The target was a HEPN domain-containing protein from Halomonas; the sequence used may be just one domain of it.

Target sequence: MKQEDLQKLSEAILDMDSEAAYRSAISRSYYSAFHAIRELTSDAILDKAPQGSHAVLTAKLESQYGKAIAKHFHKMKRARNSADYDLHKTFFRKDATRMFSDRRFLLDQVAVVHKDLKDNKEEG

The binder was a nanobody, numbered sequentially along its chain rather than by an antibody scheme.

Starting sequence: DVQLQASGGGSVQAGGSLRLSCVASQNIVEDYAMGWYRQVPGSQRERVALIASGYREYAGSVEGRFTISRDNAKNSIYLQMNNLKPEDSAVYYCRALINPNYWGQGTQVTVSS

Predicted complex (target, then binder):
Amino acid sequence: MKQEDLQKLSEAILDMDSEAAYRSAISRSYYSAFHAIRELTSDAILDKAPQGSHAVLTAKLESQYGKAIAKHFHKMKRARNSADYDLHKTFFRKDATRMFSDRRFLLDQVAVVHKDLKDNKEEG
Amino acid sequence: DVQLQASGGGSVQAGGSLRLSCVASQNIVEDYAMGWYRQVPGSQRERVALIASGYREYAGSVEGRFTISRDNAKNSIYLQMNNLKPEDSAVYYCRALINPNYWGQGTQVTVSS
């Protein structure tokens, strides 16, 4: 399974057009982005407790990719937490499409830095 | 659009020093990774130095001689180049690692033997 398969599922779920579908689409889209970041930045570099997996990736993004990318990723995590756990909040279709846009923006920004790292990487 | 203006190039004898400056038109230097690159005609651009929040990286050919730094208040990055060699002669560019990419106009560095 590739991380893009989660995004394809997220987009398909959105067509069910219910609040539960919007929440599920947000969650699947967030995890598509999470796994893309994990793959690009290598999860073996930082040794931290399991509950800090997002925190580990956020710290790596801030350190090597920039504060703006890290802040954006954290905002996406908060939105996913709300969609998963805050049953009293109402979610709309536009909340899901905003997560889709946030994912695209995040991945495009990370790719710029990643391409630069790959283009200048020493053999290792 | 983000505009980047590089300056500080010139001619210097081998062993000399130069300091390059790059000013960004927007408040981006603190929030994004920034880099210095150089290009000799007929070759691809080579990254010389990279700076991010807690991270600096240098090309092996310049490590120990070049230092990248930034001044967030002036929205600027710098490249201090010491012990310059003829092979350091190139057009030097600064870049903000954002999408879409923007490259500053280059500044020529010429090192005479």
């Amino acid at each position: 399974m590739k991380q893009e398969d989660l995004q394809k599922l997220s987009e398909a779920i959105l067509d069910m057009d219910s609040e539960a579908a919007y929440r599920s689409a947000i969650s699947r889209s967030y995890y598509s982005a999470f796994h893309a970041i994990r793959e690009l930045t290598s999860d073996a570099i930082l040794d931290k407790a399991p509950q800090g997996s997002h925190a580990v990736l956020t710290a790596k993004l801030e350190s090597q990719y920039g504060k703006a990318i890290a802040k954006h990723f954290h905002k996406m995590k908060r939105a996913r937490n709300s969609a998963d756990y805050d049953l009293h909040k109402t979610f709309f279709r536009k909340d899901a499409t905003r997560m889709f846009s946030d994912r695209r923006f995040l991945l495009d920004q990370v790719a710029v830095v990643h391409k630069d790292l790959k283009d200048n990487k020493e053999e290792g | 659009d983000v505009q980047l203006q590089a300056s500080g190039g010139g001619s210097v004898q081998a062993g000399g020093s130069l300091r390059l400056s790059c000013v960004a038109s927007q408040n981006i230097v603190e929030d994004y990774a920034m880099g210095w690159y150089r290009q000799v005609p007929g070759s691809q651009r080579e990254r010389v130095a990279l700076i991010a929040s807690g991270y600096r990286e240098y090309a092996g050919s310049v490590e120990g001689r070049f230092t990248i730094s930034r001044d967030n208040a002036k929205n600027s990055i710098y490249l201090q180049m010491n012990n310059l060699k003829p092979e350091d002669s190139a057009v030097y560019y600064c870049r903000a690692l954002i999408n879409p990419n923007y490259w500053g106009q280059g500044t020529q560095v010429t090192v005479s033997s």

The site was mostly helical, spanning target residues Glu62 to Ala68 and a face running from Asp108 to Asn120. The binder's CDR1 and CDR2 met the first stretch, where its Glu30 formed a salt bridge with target Lys67. CDR3 and the framework met the second, where binder Arg47 and Arg95 paired with target Asp116. All structures and changes in binding described here were computed, not measured.

## Mutant 1: Y32R+S53R

Y32R+S53R scored far below the starting design in predicted binding. Binder Tyr32 in CDR1 had rested on target Ala68, and Ser53 in CDR2 on Glu62. With two long, charged arginines there, no reliable binding pose emerged, and neither swap could be blamed individually.

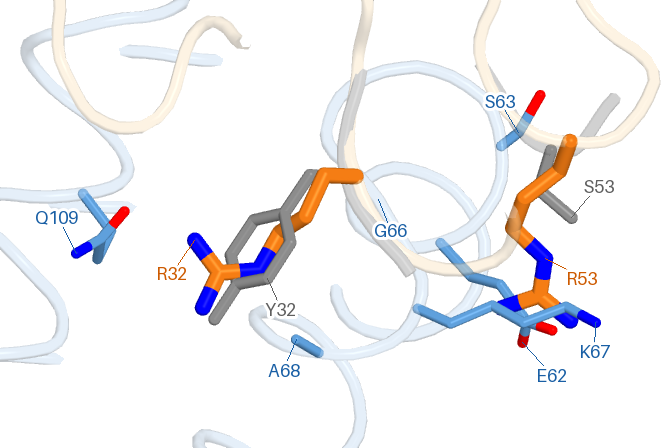
Y32R+S53R overlaid on the earlier pose near target Glu62, Lys67 and Ala68, with old side chains gray, new ones orange and target residues blue. In every panel, a dashed line is a polar contact in that particular model; only those that persist from model to model count as bonds in the text.

## Mutant 2: N101L

N101L left predicted binding essentially unchanged. In CDR3, Asn101 had only grazed target Val112, whereas leucine packed against it, and binder Leu97 gained a backbone hydrogen bond to Gln109. These additions brought no clear benefit, and the swap was not kept.

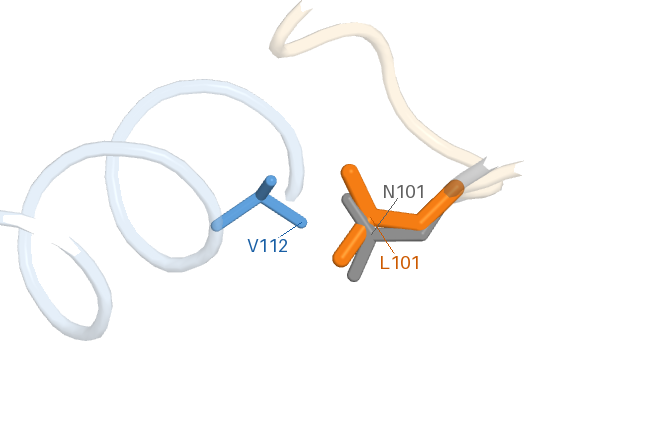
N101L beside target Val112.

## Mutant 3: R95I

With R95I, predicted affinity decreased sharply. Arg95 in CDR3 had formed a salt bridge with target Asp116, and the mutant could not be placed confidently. Isoleucine is short and uncharged, so losing that pairing was a likely cause.

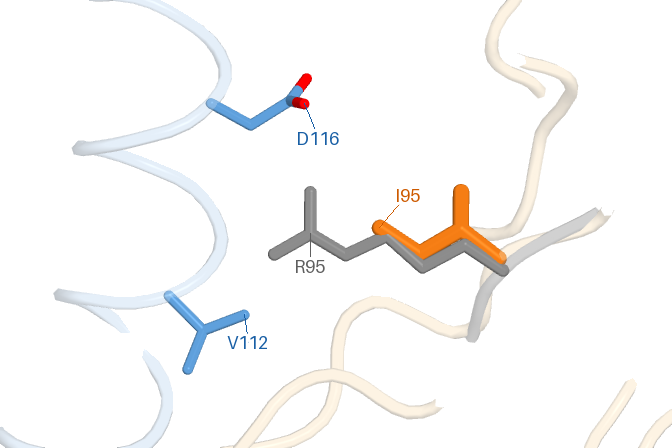
R95I overlaid on the earlier pose near target Val112 and Asp116.

## Mutant 4: A33G

A33G greatly reduced predicted binding. Ala33 in CDR1 had only brushed target Gln64, Tyr65 and Gly66, yet removing its methyl group left no dependable pose. Such light contacts did not explain the loss; glycine may have loosened the loop.

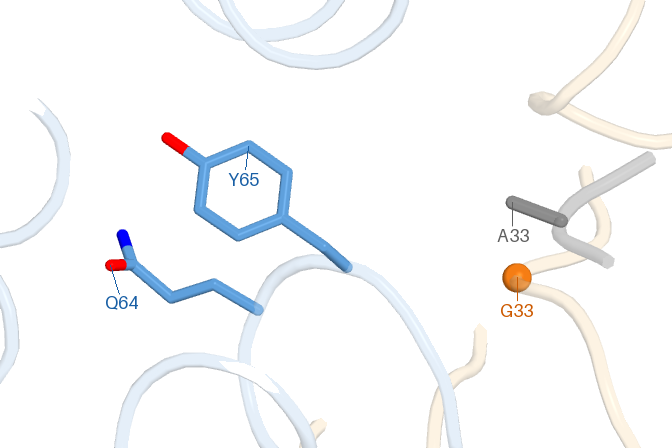
A33G near target Gln64 and Tyr65.

## Mutant 5: Y55H+L97P

Y55H+L97P scored far below the starting design, and its modelled pose was uncertain. Tyr55 in CDR2 had packed on target Gln64, and Leu97 in CDR3 on Val113 and Asp116. Proline offers less reach and constrains the backbone, which may have disturbed CDR3, though histidine could also have contributed.

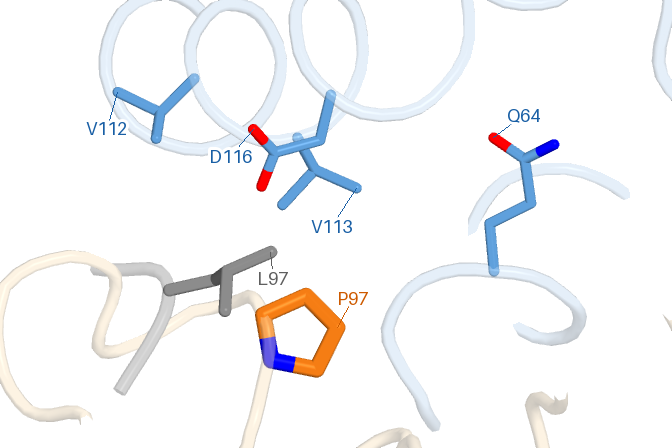
L97P near target Val112, Val113 and Asp116.

## Mutant 6: Y32W+S53Y

Predicted affinity fell steeply with Y32W+S53Y. Both swaps enlarged binder side chains that already touched the target, at Ala68 and Glu62 respectively, and no trustworthy pose remained. As in mutant 1, enlarging both together may have crowded this edge.

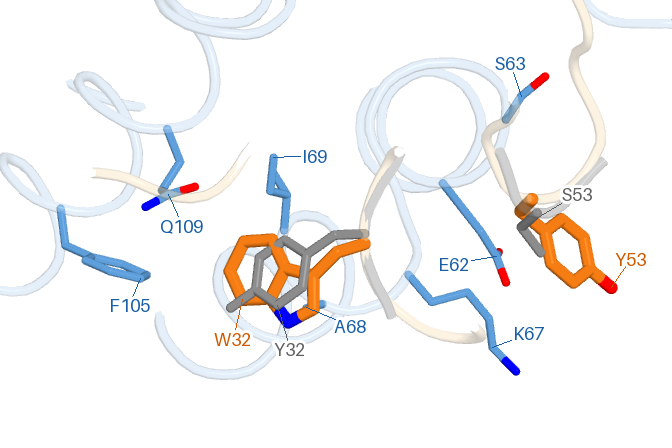
Y32W+S53Y near target Glu62, Ala68 and Gln109.

## Mutant 7: A52G+Y55F

For A52G+Y55F, predicted binding was much reduced. Both CDR2 residues had leaned on target Gln64. The swaps removed only a methyl and a hydroxyl, but the complex could no longer be modelled with confidence, perhaps because glycine made the loop more flexible.

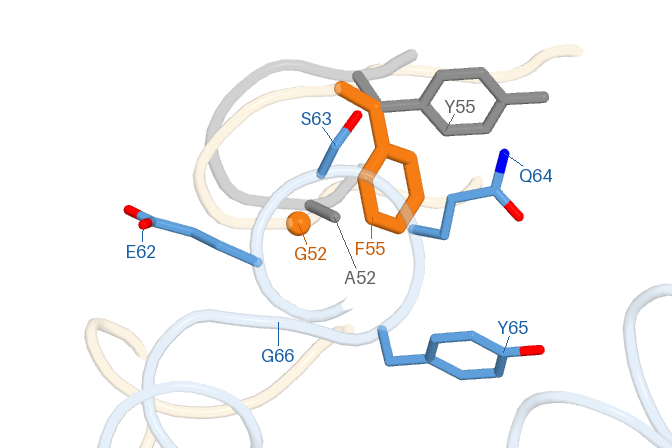
A52G+Y55F around target Ser63, Gln64 and Tyr65.

## Mutant 8: D31F+L97M

D31F+L97M decreased predicted affinity. Asp31 in CDR1 had bonded backbone to backbone with target Lys67 and Ala68, while Leu97 had lain against Val113 and Asp116. One swap removed a negative charge near the lysine, and the other exchanged a branched side chain for a flexible one. Without a reliable pose, the cause stayed open.

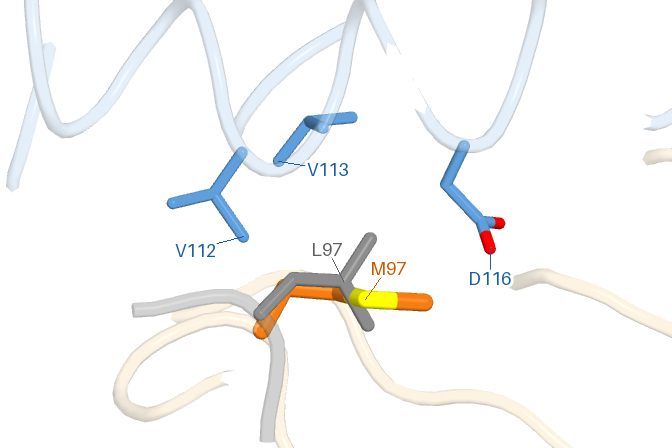
L97M near target Val112, Val113 and Asp116.

## Mutant 9: A33L+I98L

A33L+I98L came out far below the starting design in predicted binding, with no convincing pose. Binder Ala33 had lightly touched target Gln64 to Gly66, and Ile98 in CDR3 had skimmed Gln109 and Val112. Together with A33G, this suggested a narrow size tolerance at position 33, though I98L confounded the reading.

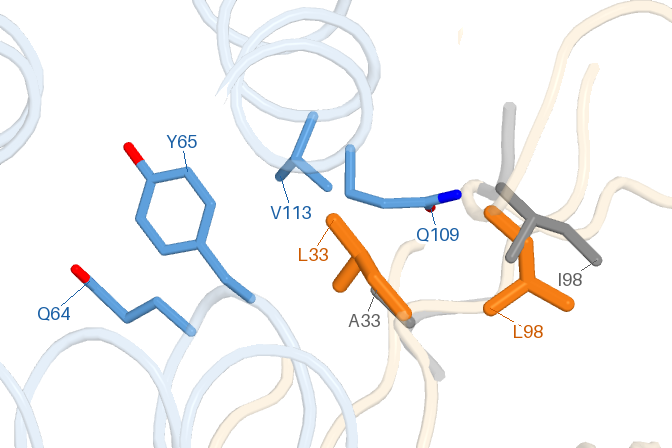
A33L+I98L overlaid on the earlier pose near target Gln64, Tyr65, Gln109 and Val113.

## Mutant 10: A52G+I98T

A52G+I98T caused a large drop in predicted affinity. The binder lost the methyl that had rested on target Gln64, its marginal Ile98 became more polar, and its placement was uncertain. Sharing A52G with mutant 7 made that glycine a suspect, although it was never tried alone.

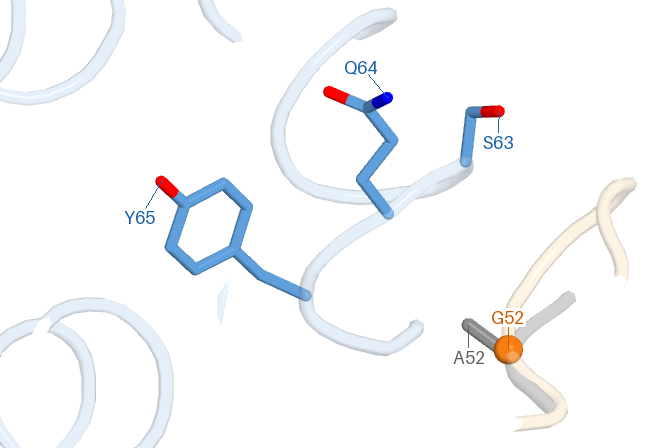
A52G overlaid on the earlier pose near target Ser63, Gln64 and Tyr65.

## Mutant 11: Y55S+N99I

Y55S+N99I improved predicted binding and became the best design so far. Where Tyr55 had packed on target Gln64, the small serine hydrogen-bonded to the backbone of Ser63. In CDR3, Ile99 kept the asparagine's packing on target Asp108 and Val112 and its backbone bond to Gln109, and also packed against Gln109. A branched hydrophobe plausibly suited the valine and the neighbouring side-chain carbons, but the swaps could not be credited separately.

Elsewhere, binder Ala33 reached target Val113 and Leu50 reached Asp116. Binder Arg47 traded its Asp116 salt bridge for a bond to that residue's backbone, and Ser53 stopped packing on Glu62.

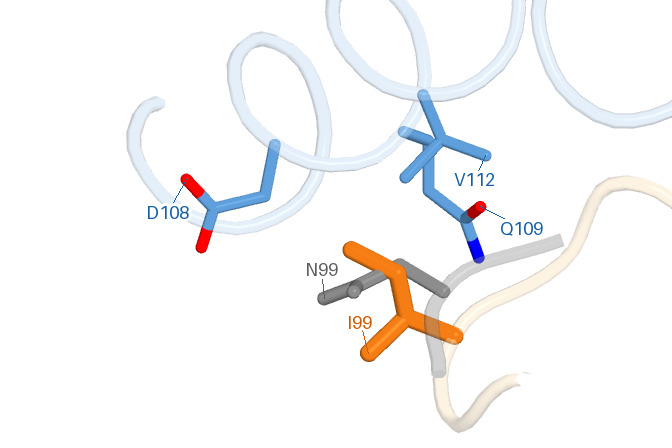
N99I against target Asp108, Gln109 and Val112.

## Mutant 12: I98T

Added to mutant 11, I98T increased predicted affinity and was carried forward. Ile98 had grazed target Gln109 and Val112, and threonine grazed only Val112. Binder Ser55 gained a backbone-to-backbone bond with Ser63, while Leu97 stopped packing on Asp116. The benefit therefore seemed indirect, perhaps a shift in how the binder sat. It also strengthened the suspicion of A52G in mutant 10, although the background differed.

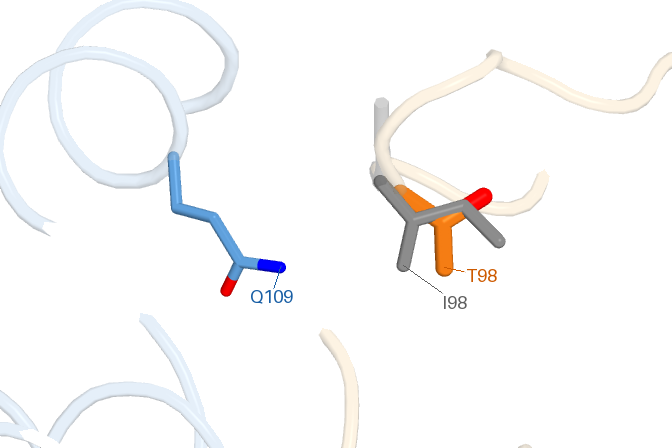
I98T near target Gln109.

## Mutant 13: Y32W+G54Y

Y32W+G54Y scored far below the best design so far, now mutant 12, and yielded no reliable modelled complex. Tyr32 had packed on target Ala68, and Gly54 in CDR2 had hydrogen-bonded to Ser63 through its backbone. Tyrosine may have obstructed that close approach, though the tryptophan's share was unknown.

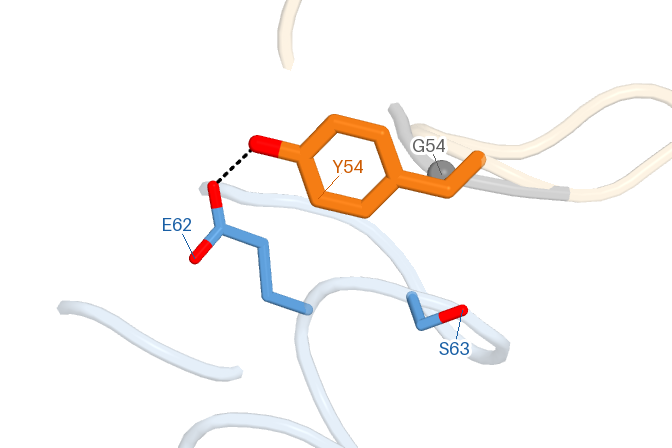
G54Y near target Glu62 and Ser63.

## Mutant 14: I99W

Predicted binding was heavily reduced by I99W. Ile99 had packed on target Asp108, Gln109 and Val112. Tryptophan kept Gln109 and reached Phe105 but left the other two, suggesting that its ring was too large to sit where isoleucine had.

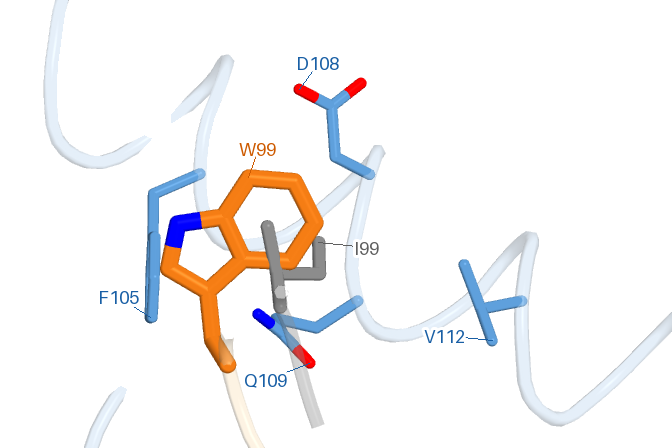
I99W among target Phe105, Asp108, Gln109 and Val112.

## Mutant 15: I99S

I99S lowered predicted affinity by a wide margin. Serine still touched target Asp108 and Gln109 and made a backbone bond to the latter, but lost Val112; binder Tyr37 also stopped packing on Asp116. Asparagine and isoleucine had both packed on Val112, whereas serine and tryptophan did not, so that contact probably mattered.

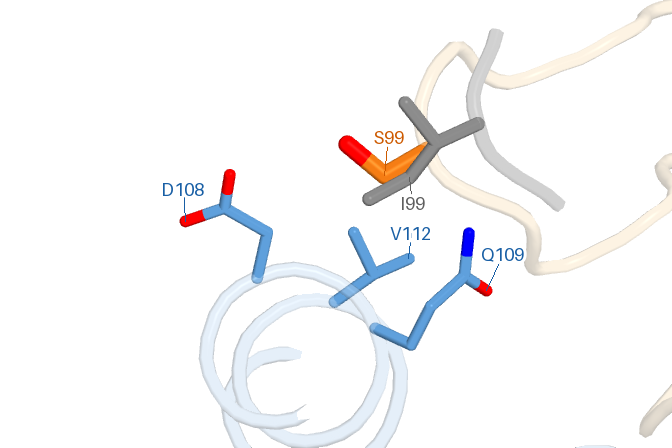
I99S near target Asp108, Gln109 and Val112.

## Mutant 16: S55D+R95S

With S55D+R95S, predicted binding fell far below the best design so far, and the pose became uncertain. Ser55 had bonded to the backbone of target Ser63 and packed on Gln64; aspartate cannot donate a hydrogen bond as its hydroxyl could. R95S removed the partner of target Asp116, which by analogy with R95I might alone have been enough.

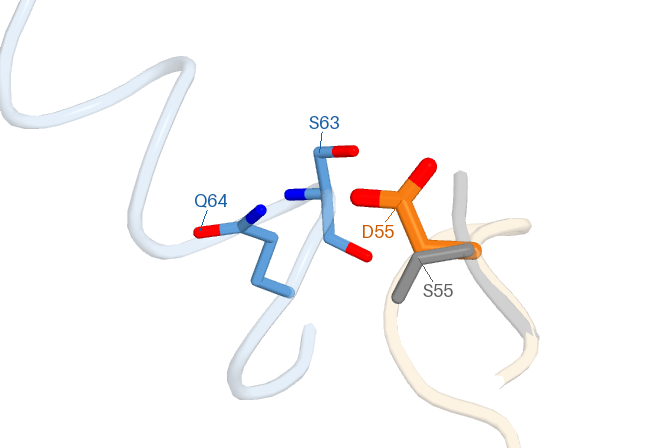
S55D overlaid on the earlier pose near target Ser63 and Gln64.

## Mutant 17: D31W+Y32W

D31W+Y32W reduced predicted binding. Trp31 kept the backbone bonds to target Lys67 and Ala68 and added packing on both. Trp32 retained Ala68 and reached Gln109, to which binder Leu97 gained a backbone bond. The added contacts did not explain the decline; losing a negative charge near Lys67 was one possibility.

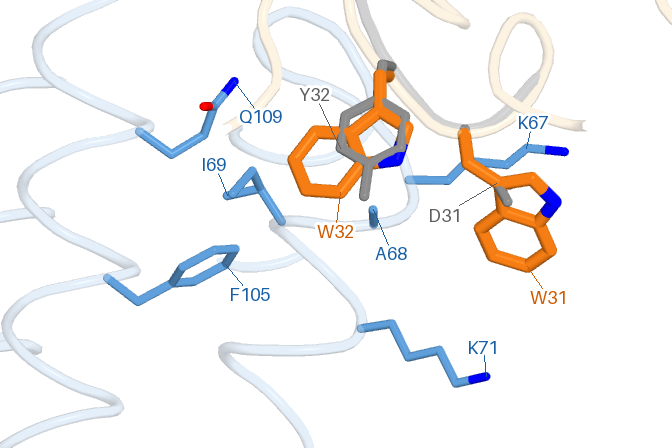
D31W+Y32W near target Lys67, Ala68 and Gln109.

## Mutant 18: G54P

Predicted affinity decreased with G54P. Glycine's backbone bonds to target Ser63 gave way to simple packing, consistent with proline's rigid ring and missing amide hydrogen. Binder Ser53 and Ser55 lost bonds to the backbones of Glu62 and Ser63, respectively. A new bond from Ser53 to Ser63, and packing of binder Ala52 on Tyr65 and Leu97 on Asp116, apparently did not compensate.

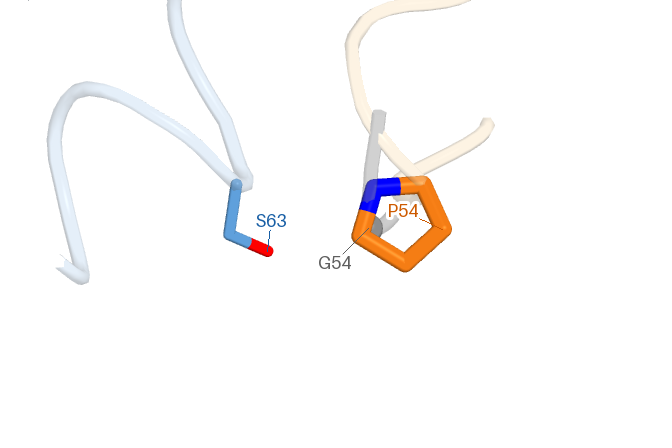
G54P beside target Ser63.

## The final design

The best design overall was mutant 12, carrying Y55S+I98T+N99I. Its predicted binding was greatly improved over the start, and its interface was modelled with moderate confidence.

Final sequence: DVQLQASGGGSVQAGGSLRLSCVASQNIVEDYAMGWYRQVPGSQRERVALIASGSREYAGSVEGRFTISRDNAKNSIYLQMNNLKPEDSAVYYCRALTIPNYWGQGTQVTVSS

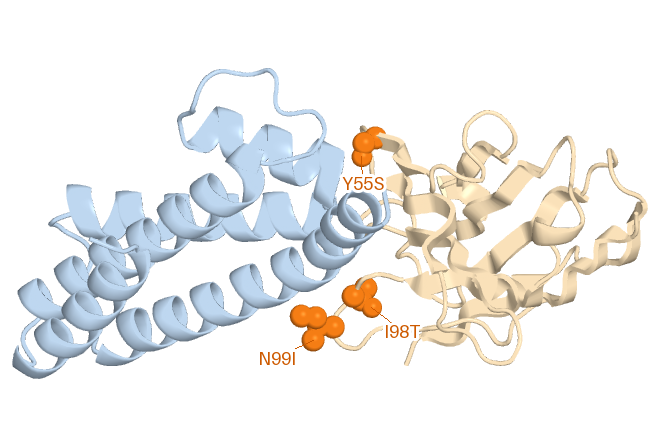
The final complex, with the target pale blue, the binder pale orange and the side chains changed by Y55S+I98T+N99I as orange spheres.

## What the target wanted

On the helical face, the predictions favored arginine at binder position 95 to pair with target Asp116, and medium-sized hydrophobes, Leu97 and Ile99, over Val112 and Val113. Tryptophan and serine both fared much worse at 99, while threonine was preferred to isoleucine at 98. Binder Tyr37 on Asp116, Arg47 on Asn120, and Leu50 and Glu57 on Leu117 completed this side but were never varied.

Along target Glu62 to Gln64, the predictions favored a compact CDR2 able to hydrogen-bond with the backbone: Ala52, Ser53, Gly54 and Ser55, although much of that evidence came from paired swaps. In CDR1, the favored design kept Ala33 small, Tyr32 on target Ala68, and acidic Glu30 and Asp31 beside Lys67.

The predictions argued against removing the charge at 95, placing glycine at 33 or proline at 54, and, less certainly, placing glycine at 52 or adding bulk at 31, 32, 53 and 54 simply to gain contact.